The nanobody covered a stretch of the bacterial beta-barrel protein YwiB made up mostly of strands, with a few adjoining loops. This surface mixed aliphatic, aromatic and methionine side chains with polar and acidic ones.

Target sequence: MIKKKKVIISITDRHGIDGVSQSAEMTTVGTLSGSGDNYCLEYREQDEEMKNSVTTLRVENKRRVLVTRKGDYPTQLVIEKDRRHNCHYSTPAGEMIMGVFAREITSRMTPGGGELKMNFTIDFNSGMVSVNEMKITVREA

Starting nanobody sequence: QLQLVESGGGLVQAGGSMRLSCAASRNIGYYVMGWHRQAPGKQRELVAKILDTSPYYADSVKGRFTISRDNTKNTVYLQMNSLKVEDTAVYYCAATNILLGVKYWGQGTQVTVSS

The predicted pose of the binder on its target:
């Protein structure tokens, strides 16, 4: 079993559509396993509708982040530098396909915590395009 | 930050109709938009939500309520028809960030259905 460390995970998602940006922030308790170029963050969803769900962010070689949600509405998003992926996103409201393309992934993660930053775009079926900057800060609990 | 303001609530007779609106301070295309309600002494419950173009309804309101969104006005609507006394509650607008699952709530609007 991979050793997991209890950490505090803070996520800021800055996103923009048509040049108008807005932010969302979340802080939760979760776990960190691994460090450096390859690590995994895991946390339980707090929303009542998703309370059986666990989200993992697996960082691979500083260029690829797999976001997996386990539970009643499983989802896998692939955020990869310089490569577009068609990803399925599930919610209780239904499923949608999103085109995800990362321009940059920057990671500095030690066993004591660190930072992951991703710059990526999301294409929606409606034709809408979101430009995103997601910053994840990890510190010991 | 994203702010949600509900309007359109009030008093209505059973069998009547009412339309609620939720104005968002920012573009809502990045969010699962929804309506929840809380009756006196009850837990808050999901009424309806919409992701992109796909709506979902609680069984208790299927066929009577319709959720819609207007992304150009950053507004979500709940059309409530064939209202019952049991629909009496404070109705809350919610927006859920599609990636983080972070949820934002409005302050609520009272809907009272009299017999």
């Amino acid at each position: 079993m991979i050793k997991k460390k209890k950490v505090i995970i803070s996520i800021t998602d800055r996103h923009g559509i048509d040049g108008v940006s807005q932010s969302a922030e979340m802080t939760t308790v979760g776990t960190l396993s691994g460090s450096g170029d390859n690590y995994c963050l895991e946390y339980r969803e707090q929303d009542e509708e998703m309370k059986n769900s666990v989200t993992t962010l697996r960082v691979e070689n500083k260029r690829r982040v797999l976001v997996t949600r386990k539970g009643d509405y499983p989802t896998q998003l692939v955020i990869e530098k310089d490569r577009r992926h068609n990803c399925h996103y599930s919610t209780p409201a239904g499923e949608m396909i999103m085109g995800v393309f990362a321009r940059e992934i920057t990671s500095r993660m030690t066993p004591g915590g660190g930072e992951l930053k991703m710059n990526f775009t999301i294409d929606f079926n409606s034709g809408m395009v979101s430009v995103n900057e997601m910053k994840i800060t990890v510190r010991e609990a | 930050q994203l702010q949600l303001v509900e309007s359109g609530g009030g008093l209505v007779q059973a069998g009547g109709s009412m339309r609620l609106s939720c104005a968002a301070s920012r573009n809502i295309g990045y969010y699962v938009m929804g309506w929840h309600r809380q009756a006196p002494g009850k837990q808050r419950e999901l009424v309806a939500k919409i992701l992109d173009t796909s709506p979902y309804y609680a069984d208790s309101v299927k066929g009577r309520f319709t959720i819609s969104r207007d992304n150009t006005k950053n507004t979500v609507y709940l059309q409530m028809n064939s209202l019952k006394v049991e629909d009496t509650a404070v109705y809350y607008c919610a927006a859920t960030n599609i990636l983080l699952g972070v949820k934002y709530w409005g302050q609520g609007t009272q809907v009272t259905v009299s017999s």

All structures and outcomes below came from a structural model and remain plausible but untested predictions. Numbering runs sequentially along each chain, with no antibody scheme, and residues belong to the nanobody unless assigned to the target. Each variant was built on and compared with the current lead, initially the starting sequence.

## Variant 1: I98E

The CDR3 swap I98E was predicted to be very harmful. I98 had rested against target F124 and made a backbone hydrogen bond to target Y89, whereas the variant could not be placed reliably. Burying a carboxylate beside aromatic rings was probably costly.

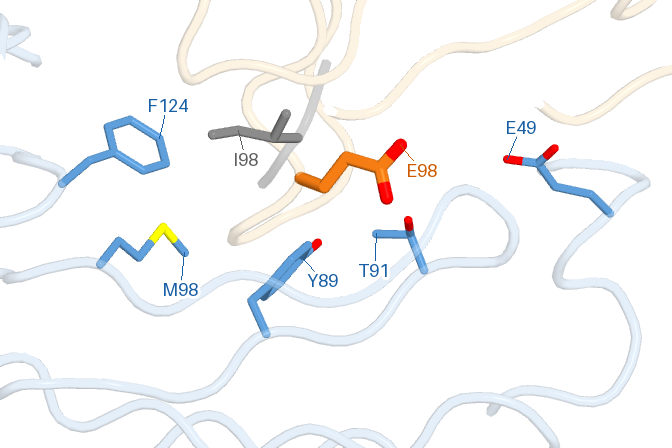
I98E near target Y89, M98 and F124, with the old side chain gray, the new one orange and target residues blue. The close-ups each come from a single predicted structure, whose polar contacts are dashed; the text counts only contacts that most of the models share.

## Variant 2: L99Y and L100E

The calculation strongly disfavored L99Y with L100E. In CDR3, L99 had contacted target F120 and M134, and L100 target I11, D13 and A24. No dependable binding mode remained. Crowding by tyrosine or repulsion between glutamate and target D13 could have been responsible.

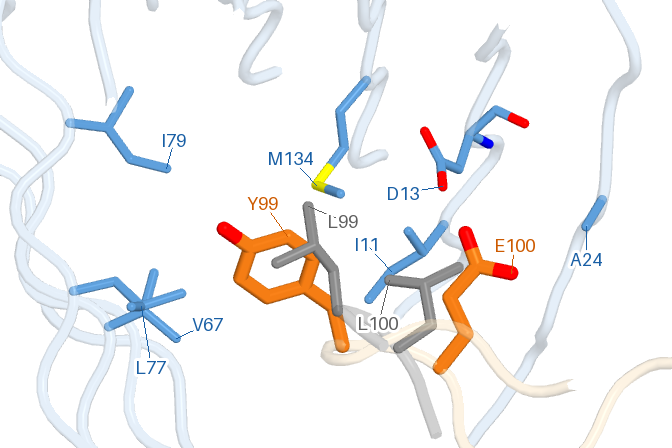
L99Y and L100E with target I11, D13, A24 and M134.

## Variant 3: R26E

R26E, in CDR1, was predicted to be harmless but offered no gain and was not kept. Both side chains lay against target Q22. Tolerance of the reversal suggested that this contact depended little on charge.

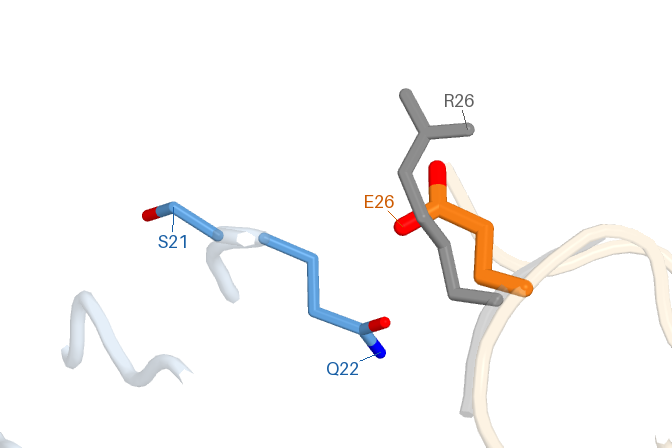
R26E beside target S21 and Q22.

## Variant 4: R26T and L99K

Together, R26T and L99K were expected to reduce affinity. The model found no convincing arrangement of the complex. Since position 26 had tolerated a swap, the likelier cause was a charged lysine replacing the leucine against target F120 and M134, although it was not tested alone.

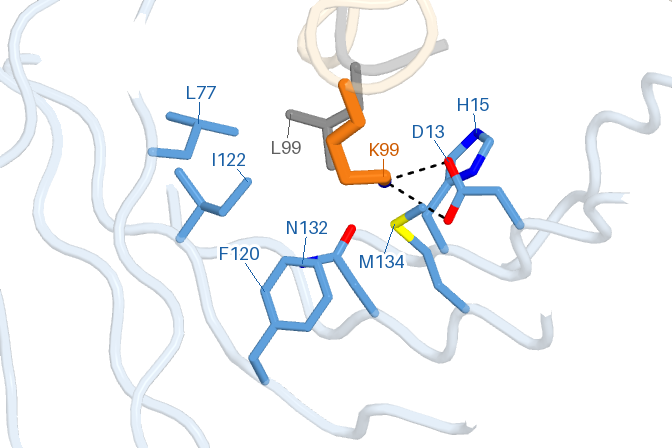
L99K among target L77, F120, I122 and M134.

## Variant 5: L99P and L100M

L99P with L100M was disfavored by the calculation. Besides its nonpolar contacts, L99 had formed a backbone hydrogen bond to target R69; the variant's placement was uncertain. Proline may have distorted CDR3, but its effect could not be separated from that of methionine.

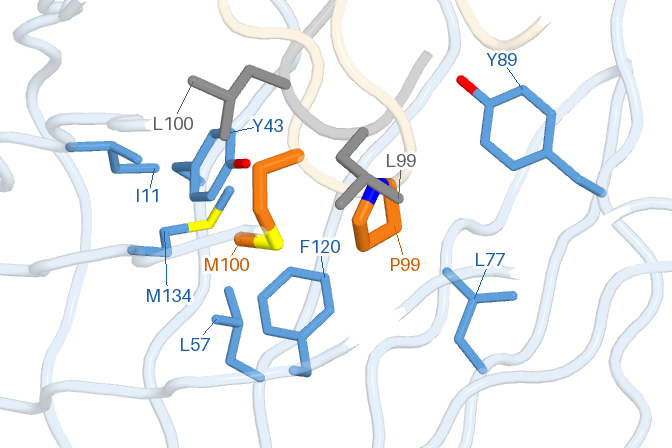
L99P and L100M with target I11, Y89, F120 and M134.

## Variant 6: N27Q and S54F

Predicted affinity was about unchanged by N27Q and S54F, and neither was retained. Q27 still touched target I17 but lacked the backbone hydrogen bond to target Q22. In CDR2, where S54 had no steady partner, F54 lay along target A93 to M96 and N125. The nanobody shifted and I98 left target F124, so gains and losses may have cancelled.

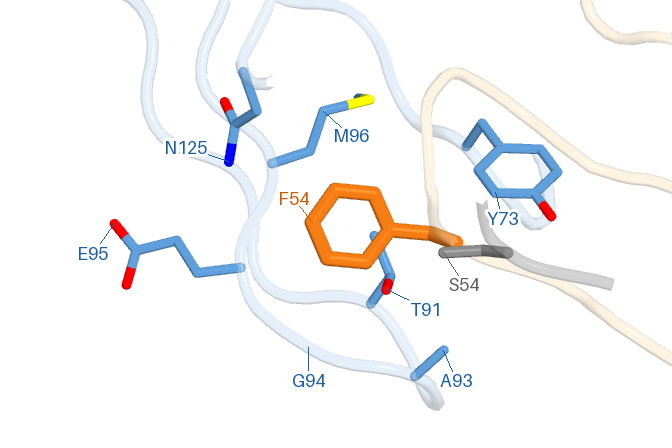
S54F near target Y73, A93, M96 and N125.

## Variant 7: Y30V

The calculation was indifferent to Y30V in CDR1, and the current lead stood. Tyrosine had hydrogen-bonded to target D13 and N132 and touched target H15 and S130. Valine kept only the histidine contact, suggesting that those hydrogen bonds brought little net benefit.

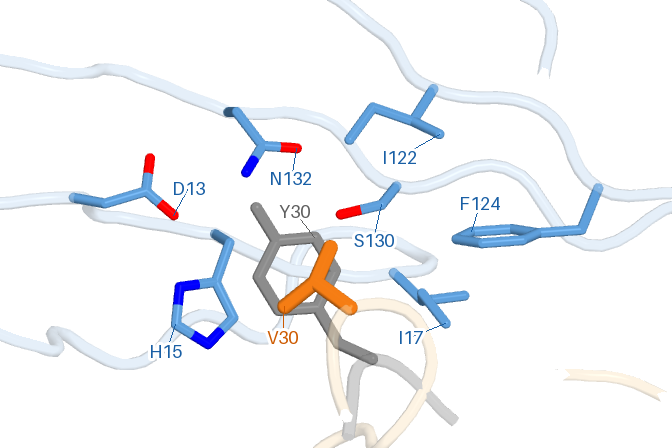
Y30V with target D13, H15, S130 and N132.

## Variant 8: L51Y

L51Y, in CDR2, was predicted to be neutral and was left behind. Tyrosine preserved leucine's contact with target M96 and also reached target F124. There appeared to be room for a ring, but no reward for it.

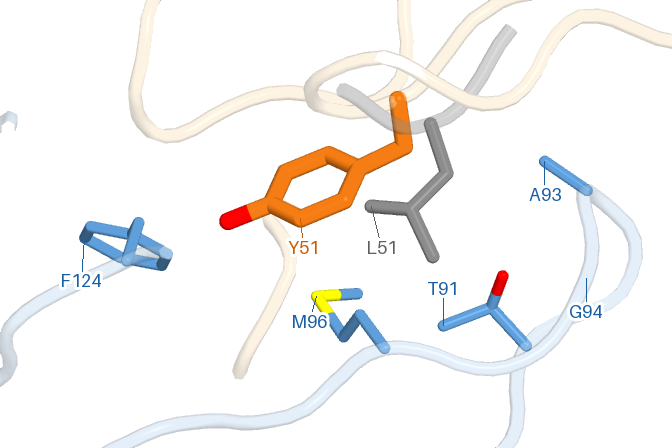
L51Y beside target M96 and F124.

## Variant 9: P55A and N97H

P55A and N97H were expected to enhance affinity, and both entered the current lead. Position 55 in CDR2 only grazed target A93 before and after. In CDR3, H97 kept asparagine's hydrogen bond to target D13 and added packing against target D13 and A24, while Y30 and L100 lost contact with that aspartate. A ring that both packed and hydrogen-bonded was a plausible explanation, though neither swap was isolated.

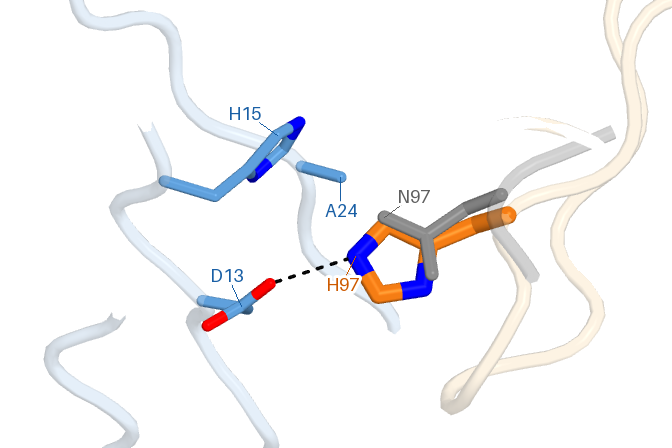
N97H with target D13, H15 and A24.

## Variant 10: D52N and I98Q

The pairing of D52N and I98Q was predicted to be harmful. In the current lead, D52 of CDR2 hydrogen-bonded to the backbone of target N125 and S126 and to the serine side chain; N52 merely touched target M96. Q98 contacted target Y89 instead of F124. Either the lost hydrogen bonds or the lost nonpolar packing could have accounted for the decline.

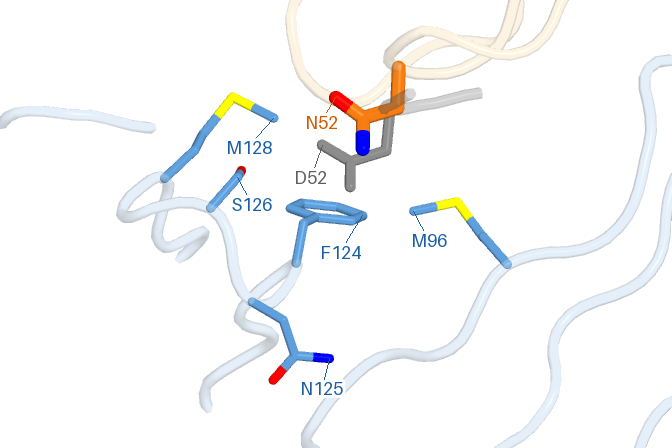
D52N near target M96, N125 and S126.

## Variant 11: G29D

G29D, in CDR1, was expected to reduce affinity. Aspartate pressed against target I17 and M128, which glycine had only brushed, while N27 lost target I17 and Y31 lost its hydrogen bond to target H15. A charge between nonpolar side chains seemingly unsettled the loop.

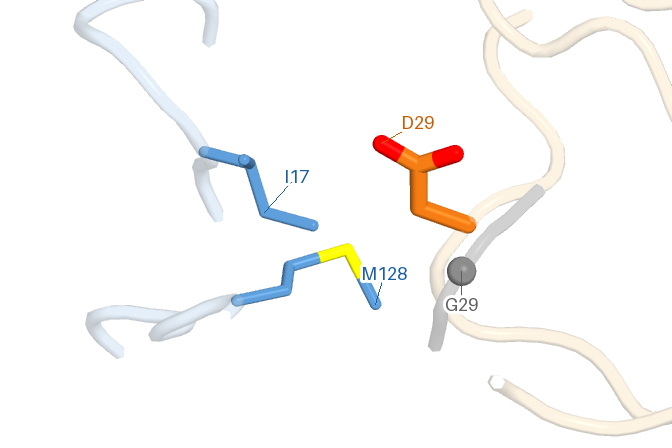
G29D with target I17 and M128.

## Variant 12: I98Y and L100F

The calculation disfavored I98Y combined with L100F. Y98 gave up target F124 and hydrogen-bonded to target D13 and N132, while Y30 lost its own bond to the latter. F100 kept target I11 but exchanged target A24 and E25 for D13 and M26. Two rings may have been too bulky here, despite the new hydrogen bonds.

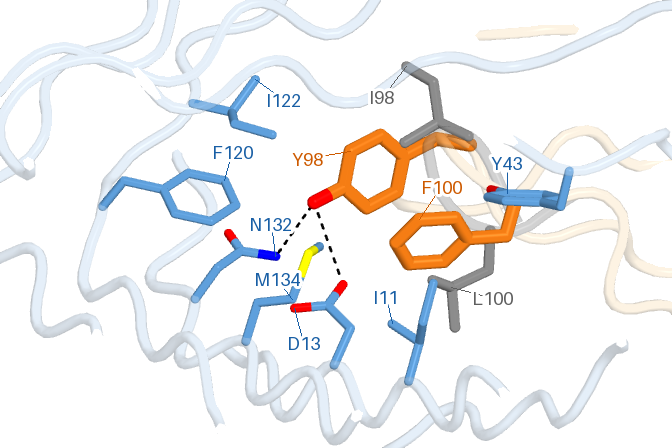
I98Y and L100F among target I11, D13, I122 and N132.

## Variant 13: Y56V and L100Y

A large loss of affinity was predicted for Y56V with L100Y. Y56 in CDR2 had leaned on target P92, and L100 on target I11, A24 and E25. The variant yielded no trustworthy complex, leaving open whether removing one ring or adding the other mattered more.

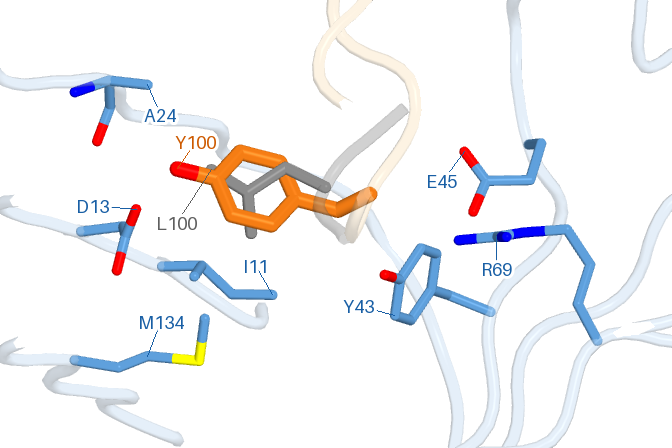
L100Y with target I11, D13, A24 and Y43.

## Variant 14: V102Y

The CDR3 swap V102Y was predicted to be harmful. Tyrosine kept valine's contact with target M26, reached target A24 and hydrogen-bonded to the backbone of target E25. However, H97 and L100 both lost target A24, so the ring apparently gained its place at its neighbors' expense.

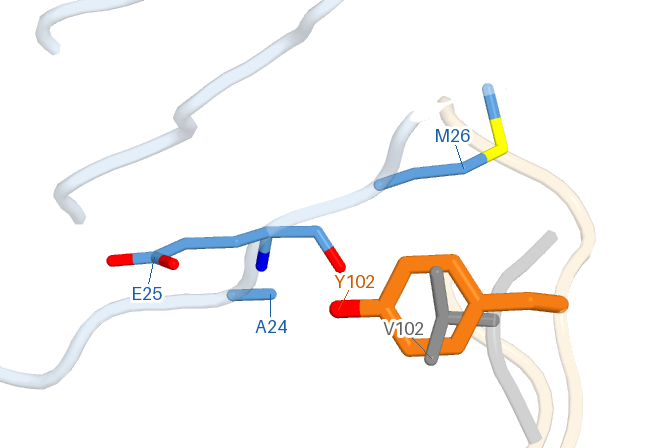
V102Y beside target A24, E25 and M26.

## Variant 15: L100W

On its own, L100W was expected to reduce affinity. Tryptophan retained target I11 and A24, lost target E25 and added target D13, M26 and M134, while Y31 left target Q22. The broader contacts did not readily explain the result; leucine may simply have fitted with less strain.

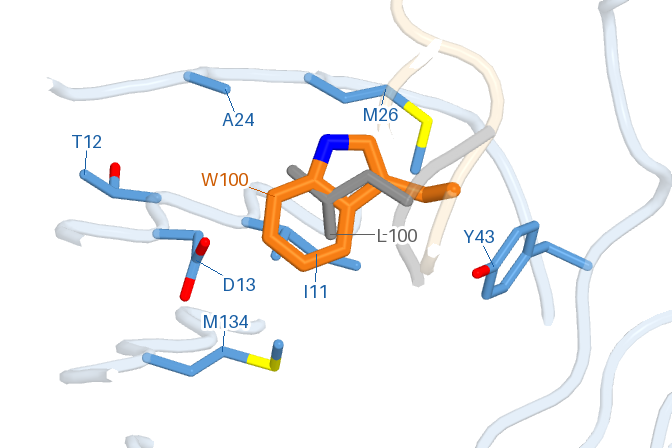
L100W among target I11, D13, A24, M26 and M134.

## Variant 16: Y30M

Y30M was favored by the calculation and joined the current lead. Methionine kept tyrosine's contacts with target H15, I122, F124 and S130 but gave up the hydrogen bond to target N132, and L100 regained target D13. A flexible nonpolar chain probably suited this spot, with a reach that valine had lacked in the earlier background.

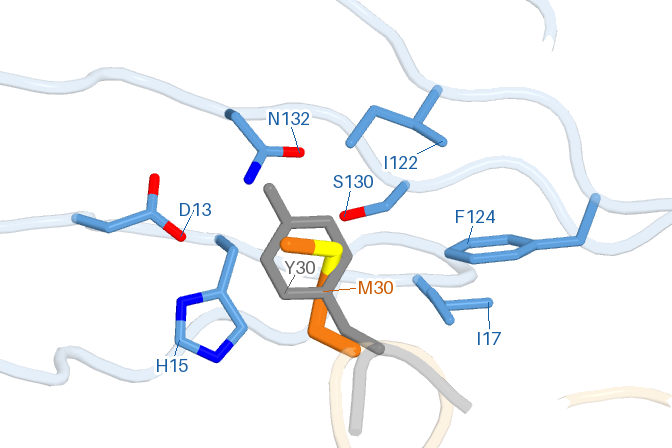
Y30M with target H15, I122, F124 and S130.

## Variant 17: D52S and L99N

D52S with L99N was expected to reduce affinity sharply. S52 lost the hydrogen bonds to target N125 and S126, touching only target M96. N99 made a backbone hydrogen bond to target R69 but no longer met target F120 and M134. A polar anchor and a hydrophobic one seemed to have gone together.

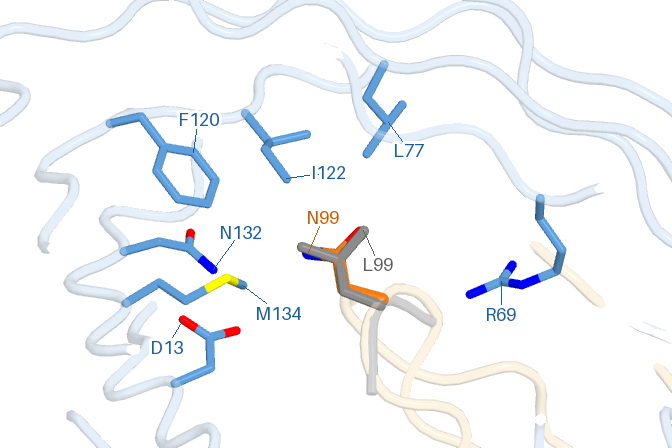
L99N near target R69, F120 and M134.

## Variant 18: R26N and K49N

R26N and K49N were jointly predicted to be helpful, and both were kept. N26 stayed against target Q22 and added a hydrogen bond to the backbone of target S21, while N27 gained bonds to target Q22 and the backbone of target V20. In CDR2, N49 gave up lysine's salt bridge to target E49 and scarcely met the surface. Better hydrogen bonding by CDR1 may have driven the gain, but the swaps were not separated.

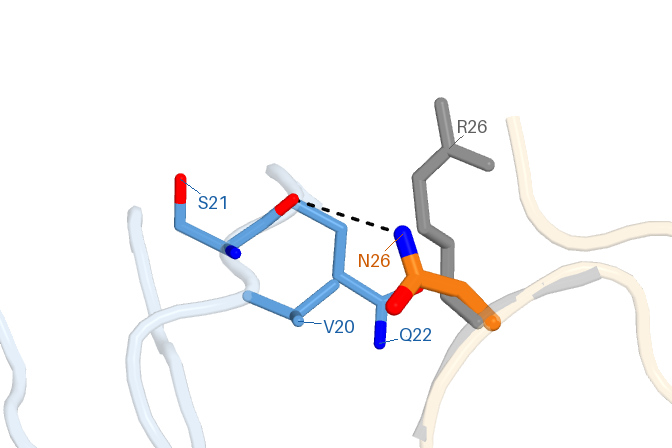
R26N beside target V20, S21 and Q22.

## The final design and the target's preferences

Variant 18 was the best overall and was strongly favored over the start by the calculation. It carried R26N, Y30M, K49N, P55A and N97H.

Final nanobody sequence: QLQLVESGGGLVQAGGSMRLSCAASNNIGMYVMGWHRQAPGKQRELVANILDTSAYYADSVKGRFTISRDNTKNTVYLQMNSLKVEDTAVYYCAATHILLGVKYWGQGTQVTVSS

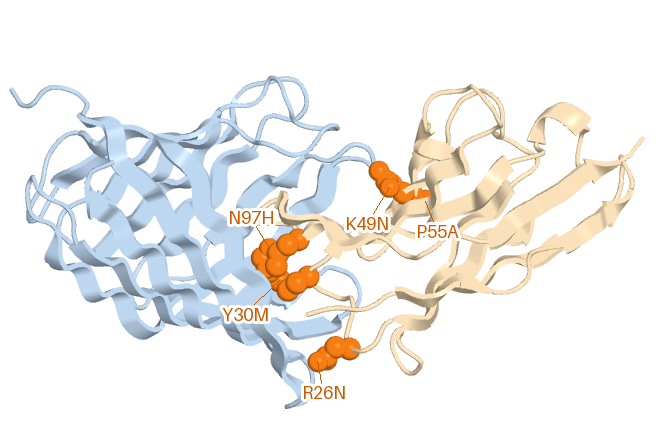
The whole final complex, with the target pale blue, the nanobody pale orange and side chains that differ from the start as orange spheres.

The predictions favored an aliphatic center in CDR3: I98 against target Y89, M98 and F124, L99 against target F120 and M134, and L100 against target I11 and A24. In CDR1 they preferred a flexible methionine at position 30, against target H15 and I122.

Around this center, the favored design placed polar groups precisely. H97 paired with target D13, D52 with the target N125 and S126 loop, and N26 and N27 with the target strand from V20 to Q22. K103 kept its salt bridges to target D47 and E49 but was never varied, whereas the salt bridge from position 49 appeared dispensable.

The predictions argued against aspartate at position 29 and large rings at 100 or 102. They also disfavored charged or polar residues at 98 and 99 and loss of the carboxylate at 52, although, apart from I98E, that evidence came from paired swaps. On this surface they favored side chains that fitted alongside their neighbors over those that merely touched more of the target.